Editing an antibody Fv against an archaeal SCP2 domain protein

The target is an SCP2 domain-containing protein from a Candidatus Bathyarchaeota archaeon.

Target sequence: MVHIPLIFKLFEDIKSELENRLSLTPNVGGKTTIEFETPYGNIRFSINGGEVNLNVEEEPSVKIFFDSNSFTRMIFGVETIEDLVFENMVRIHTTQYIGRVISMVKALFPRRTWFMSPIDHW

Starting Fv, numbered sequentially along each chain: VH: EVKLEESGGGLVQPGGSMKLSCATSGFTSEIKFIDWVRQSPEKGLEWVAEIFIESSSRATYYAESVKGRFTISRDDSKRRVYLQMNTLRAEDTGIYYCTGSPLSLWAFLYWGQGTLVTVSA VL: DVVMTQTPLSLPVSLGNQASISCRSSQSLDSGIIPAPLHWYLQKPGQSPKLLIYKASNRFSGVPDRFSGSGSGTDFTLKISRVEAEDLGVYFCSQSQQMPPTFGSGTKLEIK

Folding the sequences together gives this model.
Amino acid sequence: MVHIPLIFKLFEDIKSELENRLSLTPNVGGKTTIEFETPYGNIRFSINGGEVNLNVEEEPSVKIFFDSNSFTRMIFGVETIEDLVFENMVRIHTTQYIGRVISMVKALFPRRTWFMSPIDHW
Amino acid sequence: EVKLEESGGGLVQPGGSMKLSCATSGFTSEIKFIDWVRQSPEKGLEWVAEIFIESSSRATYYAESVKGRFTISRDDSKRRVYLQMNTLRAEDTGIYYCTGSPLSLWAFLYWGQGTLVTVSA
Amino acid sequence: DVVMTQTPLSLPVSLGNQASISCRSSQSLDSGIIPAPLHWYLQKPGQSPKLLIYKASNRFSGVPDRFSGSGSGTDFTLKISRVEAEDLGVYFCSQSQQMPPTFGSGTKLEIK
């Protein structure tokens, strides 16, 4: 019986959107392998240019630890990784400059402003 | 009250094995990481291993000097974290502390009393 | 690895006087985005280390206000405004910006 973790399926579903977001953010740098550790499981992916790869065996140079609240808020664009770090809601393990890590993850998961619908104007 | 108590230290010969235990109690939902930190006269305080204790993730991390020889694990039913130490060397001698920290603050907030590990012929 | 260098290694002080301990990192701990992940611990004789200051300047719960931390970049300072007997022991700085987290060699605060 083959079982695909929910977090892996989530990233498969959003892969094209992540790649689109990367294309809008020049100078992301070279190849970076990232692992998110969440209550929903872990997910390892690499970024190389504008390409996101989910089938990665390379050891991550960046690990980011979430609880369910912080992960959900970032994925839905309520808060960026920068907001979450400032609010002490995540932990980042990295061997590289943390400012670059924050910038890169912020490009992948930007804050999304939920502008009012015509109803919300009232 | 957060409380950490180490046990299992003692004298062992080079190449031997030893298993340390850290009994945990009084944890709030805020404590997500258990780390082993050791102390020796030669190297001072040295981080050894870490385990993320979130229920669906069992991520572990090791200092390069112990990778492949040490294994950190946990048993949630017993509220214990373990450090299995294999292929022990003289430089592994020291006091081993179990520590706890929250997700967002990578500092060692809570420390046990320590347990002494002596590796000598 | 980020090397943490503390000075002095031994600091004799008279009770009631100010003490100042220096910690230097081999790499900048400034990200421009978050407070420097530079922490201070005190190990009293016969005890395990205990957290005093986190993120350069924040006192941990229960730490007296005579302890203060400051600094940025590669240079950090722990200051004790009026040393009391209970402050004697070994002070360690540490960084947690990069794996592995690393500690300074310690500064022993002792009676002059």

All structures and outcomes here are computed predictions, and none rests on a measured affinity.

Candidate 1 combines VH F33→Y and VH L105→Y. VH F33 packs on target F65 and R91, and VH L105 makes a backbone hydrogen bond to R91. Predicted affinity declines sharply from the starting design, which remains the current lead. The candidate cannot be placed reliably on the target. Larger side chains may crowd the space around R91, but neither edit can be blamed alone.

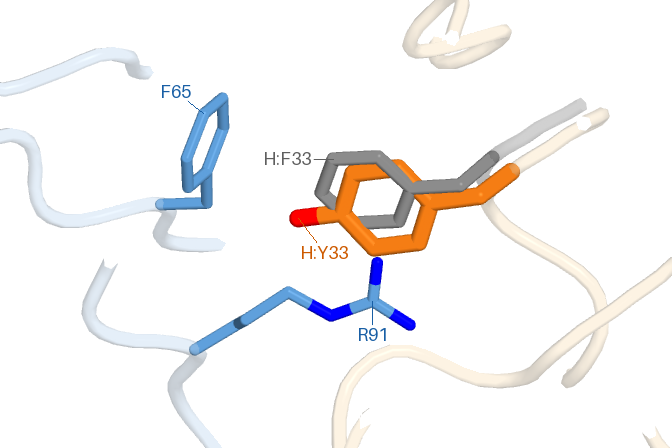
VH F33→Y beside target F65 and R91, with the old side chain gray, the new one orange and target residues blue. The close-ups each come from a single predicted structure, whose polar contacts are dashed; the text goes by what most predictions agree on, which may be fewer bonds.

Candidate 2 combines VH F52→Y and VL I33→N. VH F52 rests on target E37 and F65, and VL I33 on target E82 and I102. Introduced together, the edits improve predicted binding, and both enter the current lead. VH Y52 keeps the same partners, while VL N33 only grazes target E82 and F86. VH A59, VL I34 and VL M99 gain packing on target F65, E82 and T94, respectively. More polar side chains may suit the two glutamates nearby, though their contributions cannot be separated.

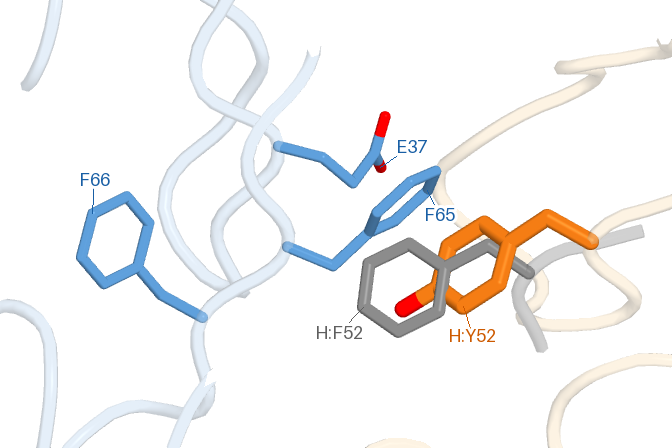
VH F52→Y with target E37, F65 and F66.

Candidate 3 is VH E50→Y alone. The glutamate forms a salt bridge with target R91 and a hydrogen bond to H93. Following the edit, the complex is predicted to be less stable, so the current lead stands. Tyrosine still hydrogen-bonds to target H93 and packs on it and F65, but the salt bridge is gone. VH Y61 also loses target H93, and VL Q98 loses target T95. Aromatic packing apparently cannot replace the charge pairing with R91.

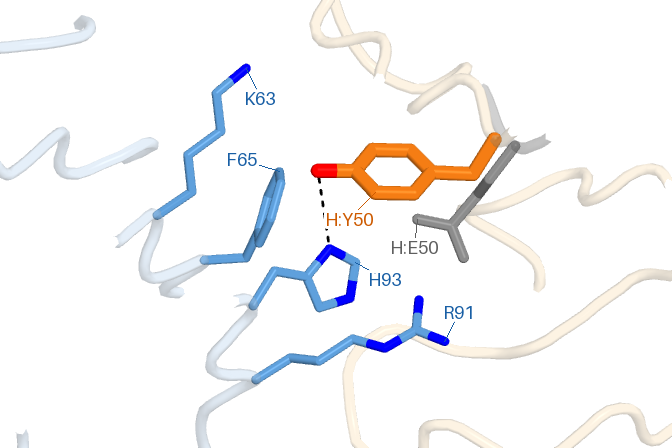
VH E50→Y with target K63, F65, R91 and H93.

Candidate 4 combines VH W106→R and VL Q97→D. The tryptophan lies against target R91 and H93, and the glutamine against target I98. This binder is predicted to underperform the current lead by a wide margin and is dropped. No dependable bound arrangement emerges. A positive charge beside target R91 and a negative one beside hydrophobic I98 are both plausible liabilities.

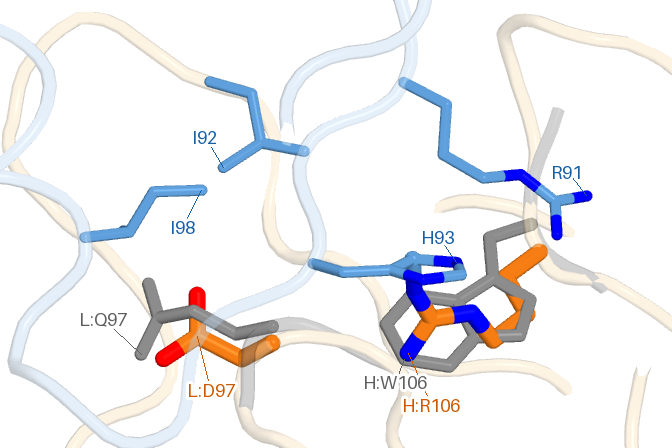
VH W106→R and VL Q97→D with target R91, I92, H93 and I98.

Candidate 5 combines VH Y52→W and VH S56→H. The tyrosine packs on target E37 and F65, while the serine just brushes E37. In the modelled complex, the pair strongly reduces affinity and is not kept. VH W52 retains both partners and VH H56 reaches target P39. VH L103 adds packing on target D67 and a backbone hydrogen bond to R91, while VH A59 loses target F65. These contacts do not explain so large a decline.

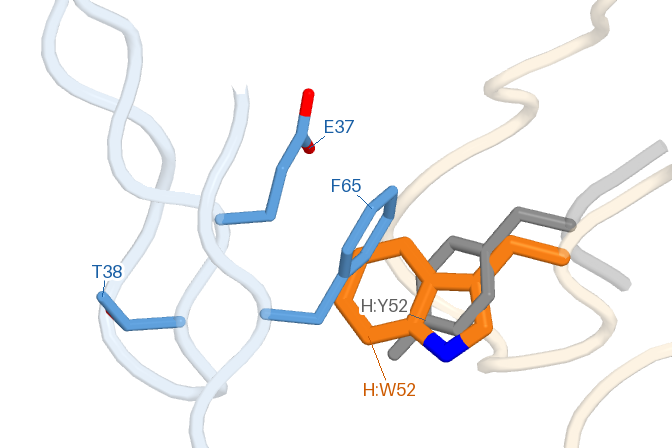
VH Y52→W with target E37, T38 and F65.

Candidate 6 combines VH A59→P and VL I34→V. The alanine packs on target F65, and the isoleucine on target E82, V85 and I102. Predicted binding holds about steady, and the current lead is unchanged. VH P59 only skims target E37, K63 and F65, VL V34 keeps just target V85, and VH S57 loses its hydrogen bond to target E37. These contacts may be dispensable here, or the edits may offset each other.

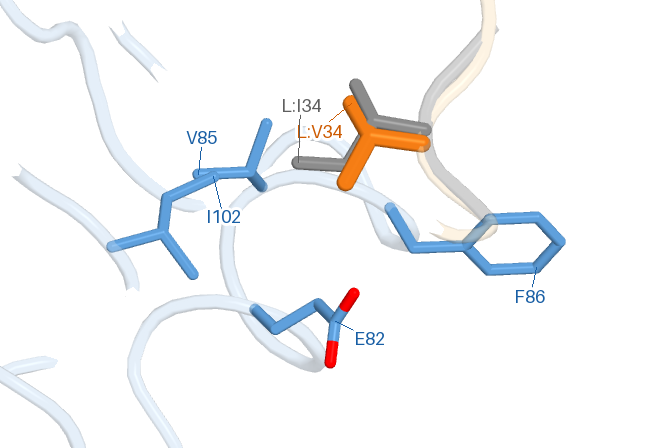
VL I34→V with target E82, V85, F86 and I102.

Candidate 7 combines VL S31→H and VL M99→L. The serine makes only glancing contact with target Y97, I98, G99 and I102. The methionine packs on target T94, and their backbones share a hydrogen bond. Predicted affinity improves over the current lead, and both edits are carried forward. VL H31 hydrogen-bonds to target E82 and packs on G99 and I102. VL L99 keeps both T94 interactions and adds target H93, while VL I34 trades target E82 for F86. Better filling at either site could account for the gain.

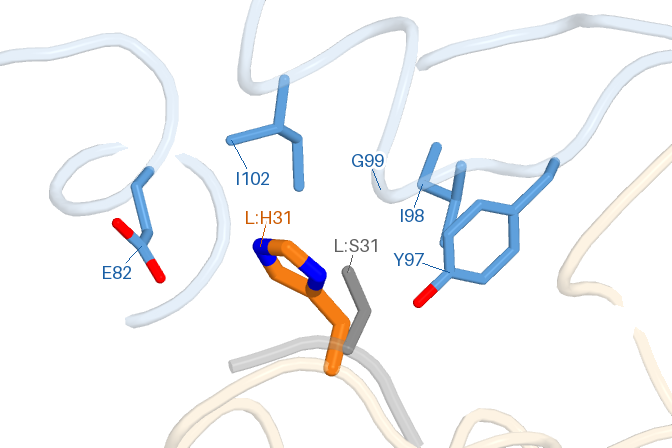
VL S31→H with target E82, Y97, I98, G99 and I102.

Candidate 8 combines VH F33→L and VL N33→W. The phenylalanine packs on target F65, R91 and H93, and the asparagine is in slight contact with target F86. Introduced into this binder, the pair is a major setback for predicted binding and is discarded. The model finds no convincing placement. Losing the flat ring or adding a bulky tryptophan could be responsible. As in candidate 1, a second edit obscures the effect of replacing VH F33.

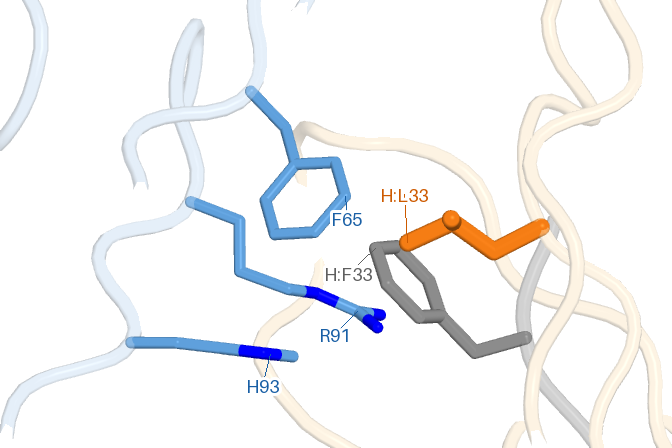
VH F33→L with target F65, R91 and H93.

Candidate 9 combines VH S55→E and VL Q97→E. The serine sits at the fringe of target E37, and the glutamine packs on target I98. Following these edits, the modelled complex is less stable, so the current lead stays. VH E55 makes no consistent target contact, VL E97 still packs on I98, and VL Q98 gains a hydrogen bond to the target Q96 backbone. Repulsion from E37 or the cost of shielding a charge against I98 may outweigh that bond.

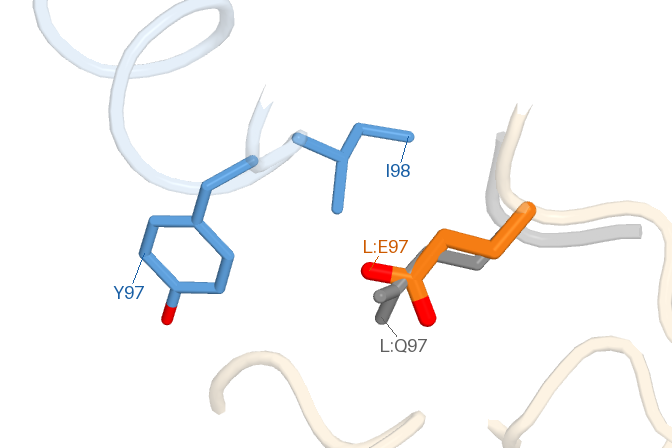
VL Q97→E with target Y97 and I98.

Candidate 10 is VH S104→G alone. The serine, in CDR-H3, packs on target N88. The edited binder is predicted to outbind the current lead and replaces it. Glycine only grazes target N88, M89 and V90, but neighboring VH L103 gains packing on target D67 and a backbone hydrogen bond to R91. VL I34 regains target E82, and VH F33 loses target H93. Glycine's small size and backbone freedom probably let the loop settle better, although the same VH L103 contacts did not rescue candidate 5.

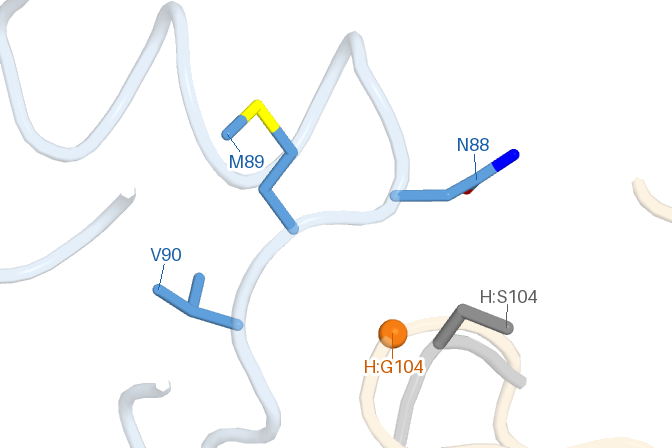
VH S104→G with target N88, M89 and V90.

Candidate 11 combines VH L103→F and VL G32→K. The leucine packs on target F65, F66, D67 and V90 and makes a backbone hydrogen bond to R91. The glycine scarcely meets target E82. In the modelled complex, the pair reduces affinity and is left behind. VH F103 exchanges target D67 for M89 and keeps the rest. VL K32 forms no salt bridge with target E82, although VL H31 hydrogen-bonds to it and VL Q98 gains packing on target Q96. The ring may fit less well, or the loop may miss its glycine.

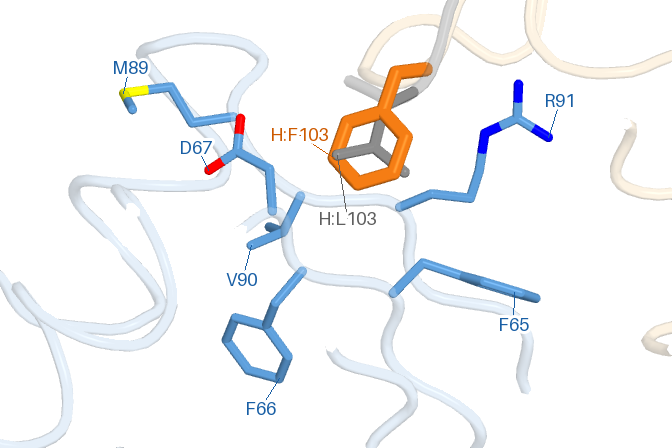
VH L103→F with target F65, F66, D67, M89, V90 and R91.

Candidate 12 pairs VH L103→F with VL Q97→D. The leucine has the contacts just described, and the glutamine packs on target I98. Predicted binding deteriorates, and the current lead holds. VH F103 keeps every contact and adds target M89, while VL D97 stays on I98. VL H31 shifts from target G99 and I102 to Y97 and I98, and VL Q98 gains target Q96. Both candidates with VH F103 and all three with an acid at VL 97 fare worse, which casts suspicion on each without isolating either.

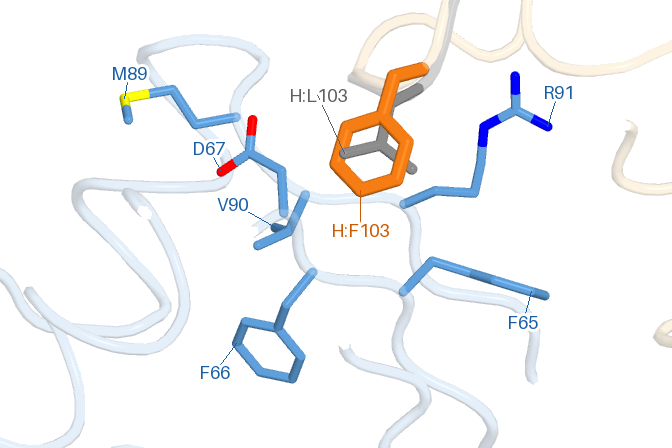
VH L103→F with target F65, F66, D67, M89, V90 and R91.

Candidate 13 combines VH W106→K and VL H31→Y. The tryptophan packs on target R91 and H93, and the histidine on target G99 and I102. Predicted affinity declines from the current lead, and neither edit is kept. VL Y31 adds packing on target E82 and a hydrogen bond to S103, but VH K106 retains only target R91. VH L103 loses target D67, and VL L99 loses its packing on target T94. As in candidate 4, replacing a broad ring with a cation beside R91 is a plausible cause.

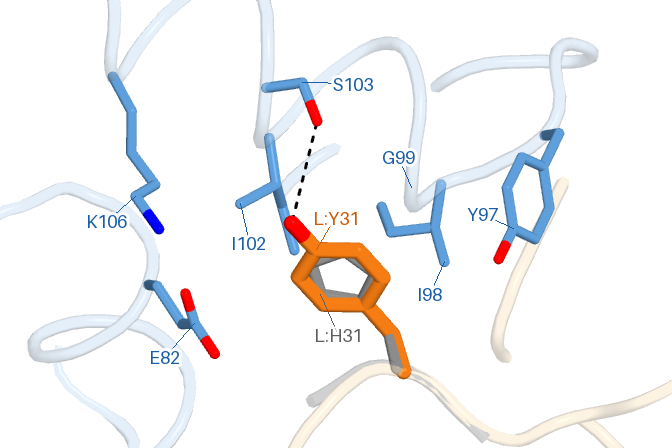
VL H31→Y with target E82, Y97, I98, G99, I102, S103 and K106.

Candidate 14 combines VH S101→W and VL I34→V. The serine hydrogen-bonds to target R91, and the isoleucine packs on target E82, V85 and F86. Together the edits are a large setback for predicted binding and are not adopted. VH W101 merely packs on R91, and VH P102 and L103 lose their backbone hydrogen bonds to it. VH W106 leaves target H93 for V85 and the V90 backbone, VH Y61 gains target K63, and VL V34 loses target F86. Since candidate 6 tolerated the valine, the new tryptophan disrupting the bonds around R91 is the likelier cause.

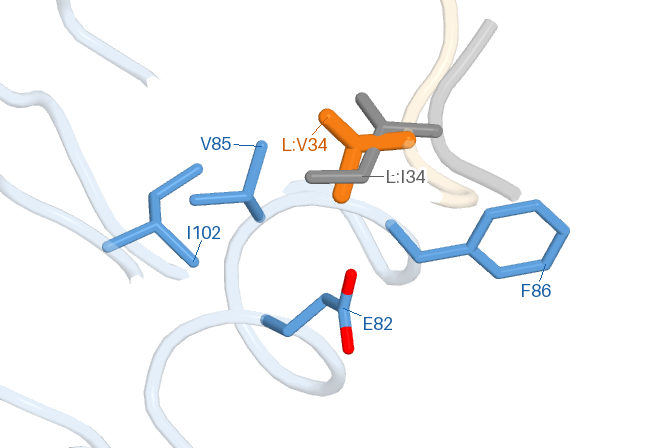
VL I34→V with target E82, V85, F86 and I102.

The best design overall is candidate 10, carrying VH F52→Y and S104→G with VL S31→H, I33→N and M99→L. It is predicted to bind far better than the starting Fv, and its interface is modelled with confidence.

Final sequence: VH: EVKLEESGGGLVQPGGSMKLSCATSGFTSEIKFIDWVRQSPEKGLEWVAEIYIESSSRATYYAESVKGRFTISRDDSKRRVYLQMNTLRAEDTGIYYCTGSPLGLWAFLYWGQGTLVTVSA VL: DVVMTQTPLSLPVSLGNQASISCRSSQSLDHGNIPAPLHWYLQKPGQSPKLLIYKASNRFSGVPDRFSGSGSGTDFTLKISRVEAEDLGVYFCSQSQQLPPTFGSGTKLEIK

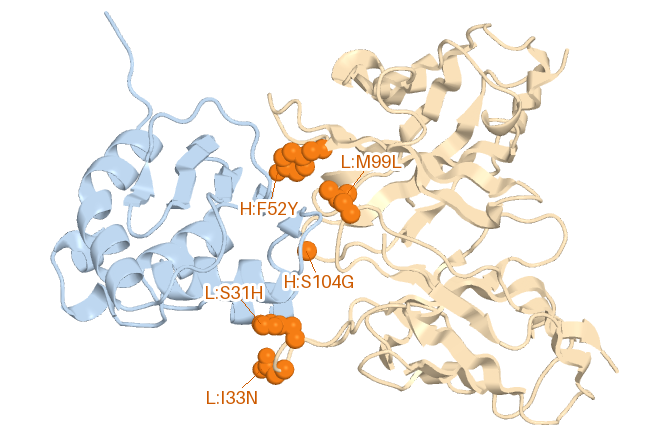
The whole final complex, with the target pale blue, the binder pale orange and side chains that differ from the start as orange spheres.

The predictions favor a binder built around target R91. It pairs with an acid at VH 50 and takes hydrogen bonds from a small polar side chain at VH 101 and the backbones of VH 102, 103 and 105. Aromatic VH F33, Y52, Y61 and W106 cover the strand surface formed by target E37, F65, R91 and H93. Leucine at VH 103 fits against target F65, F66, D67 and V90, and glycine is preferred to serine at VH 104.

On the VL side, the favored design has histidine at 31 against target G99 and I102, an aliphatic residue at 34 against V85, neutral glutamine at 97 against I98, and leucine at 99 against H93 and T94. Its E82 hydrogen bond from VL H31 does not persist in the final model, so that bond looks less central than the packing.

The predictions argue against giving up the R91 salt bridge. More tentatively, because these edits came in pairs, they disfavor replacing VH F33, adding bulk at VH 52, 101, 103 or 105, and placing a cation at VH 106 or an acid at VL 97. Extra contacts alone are a poor guide, since several candidates gain them while losing predicted affinity.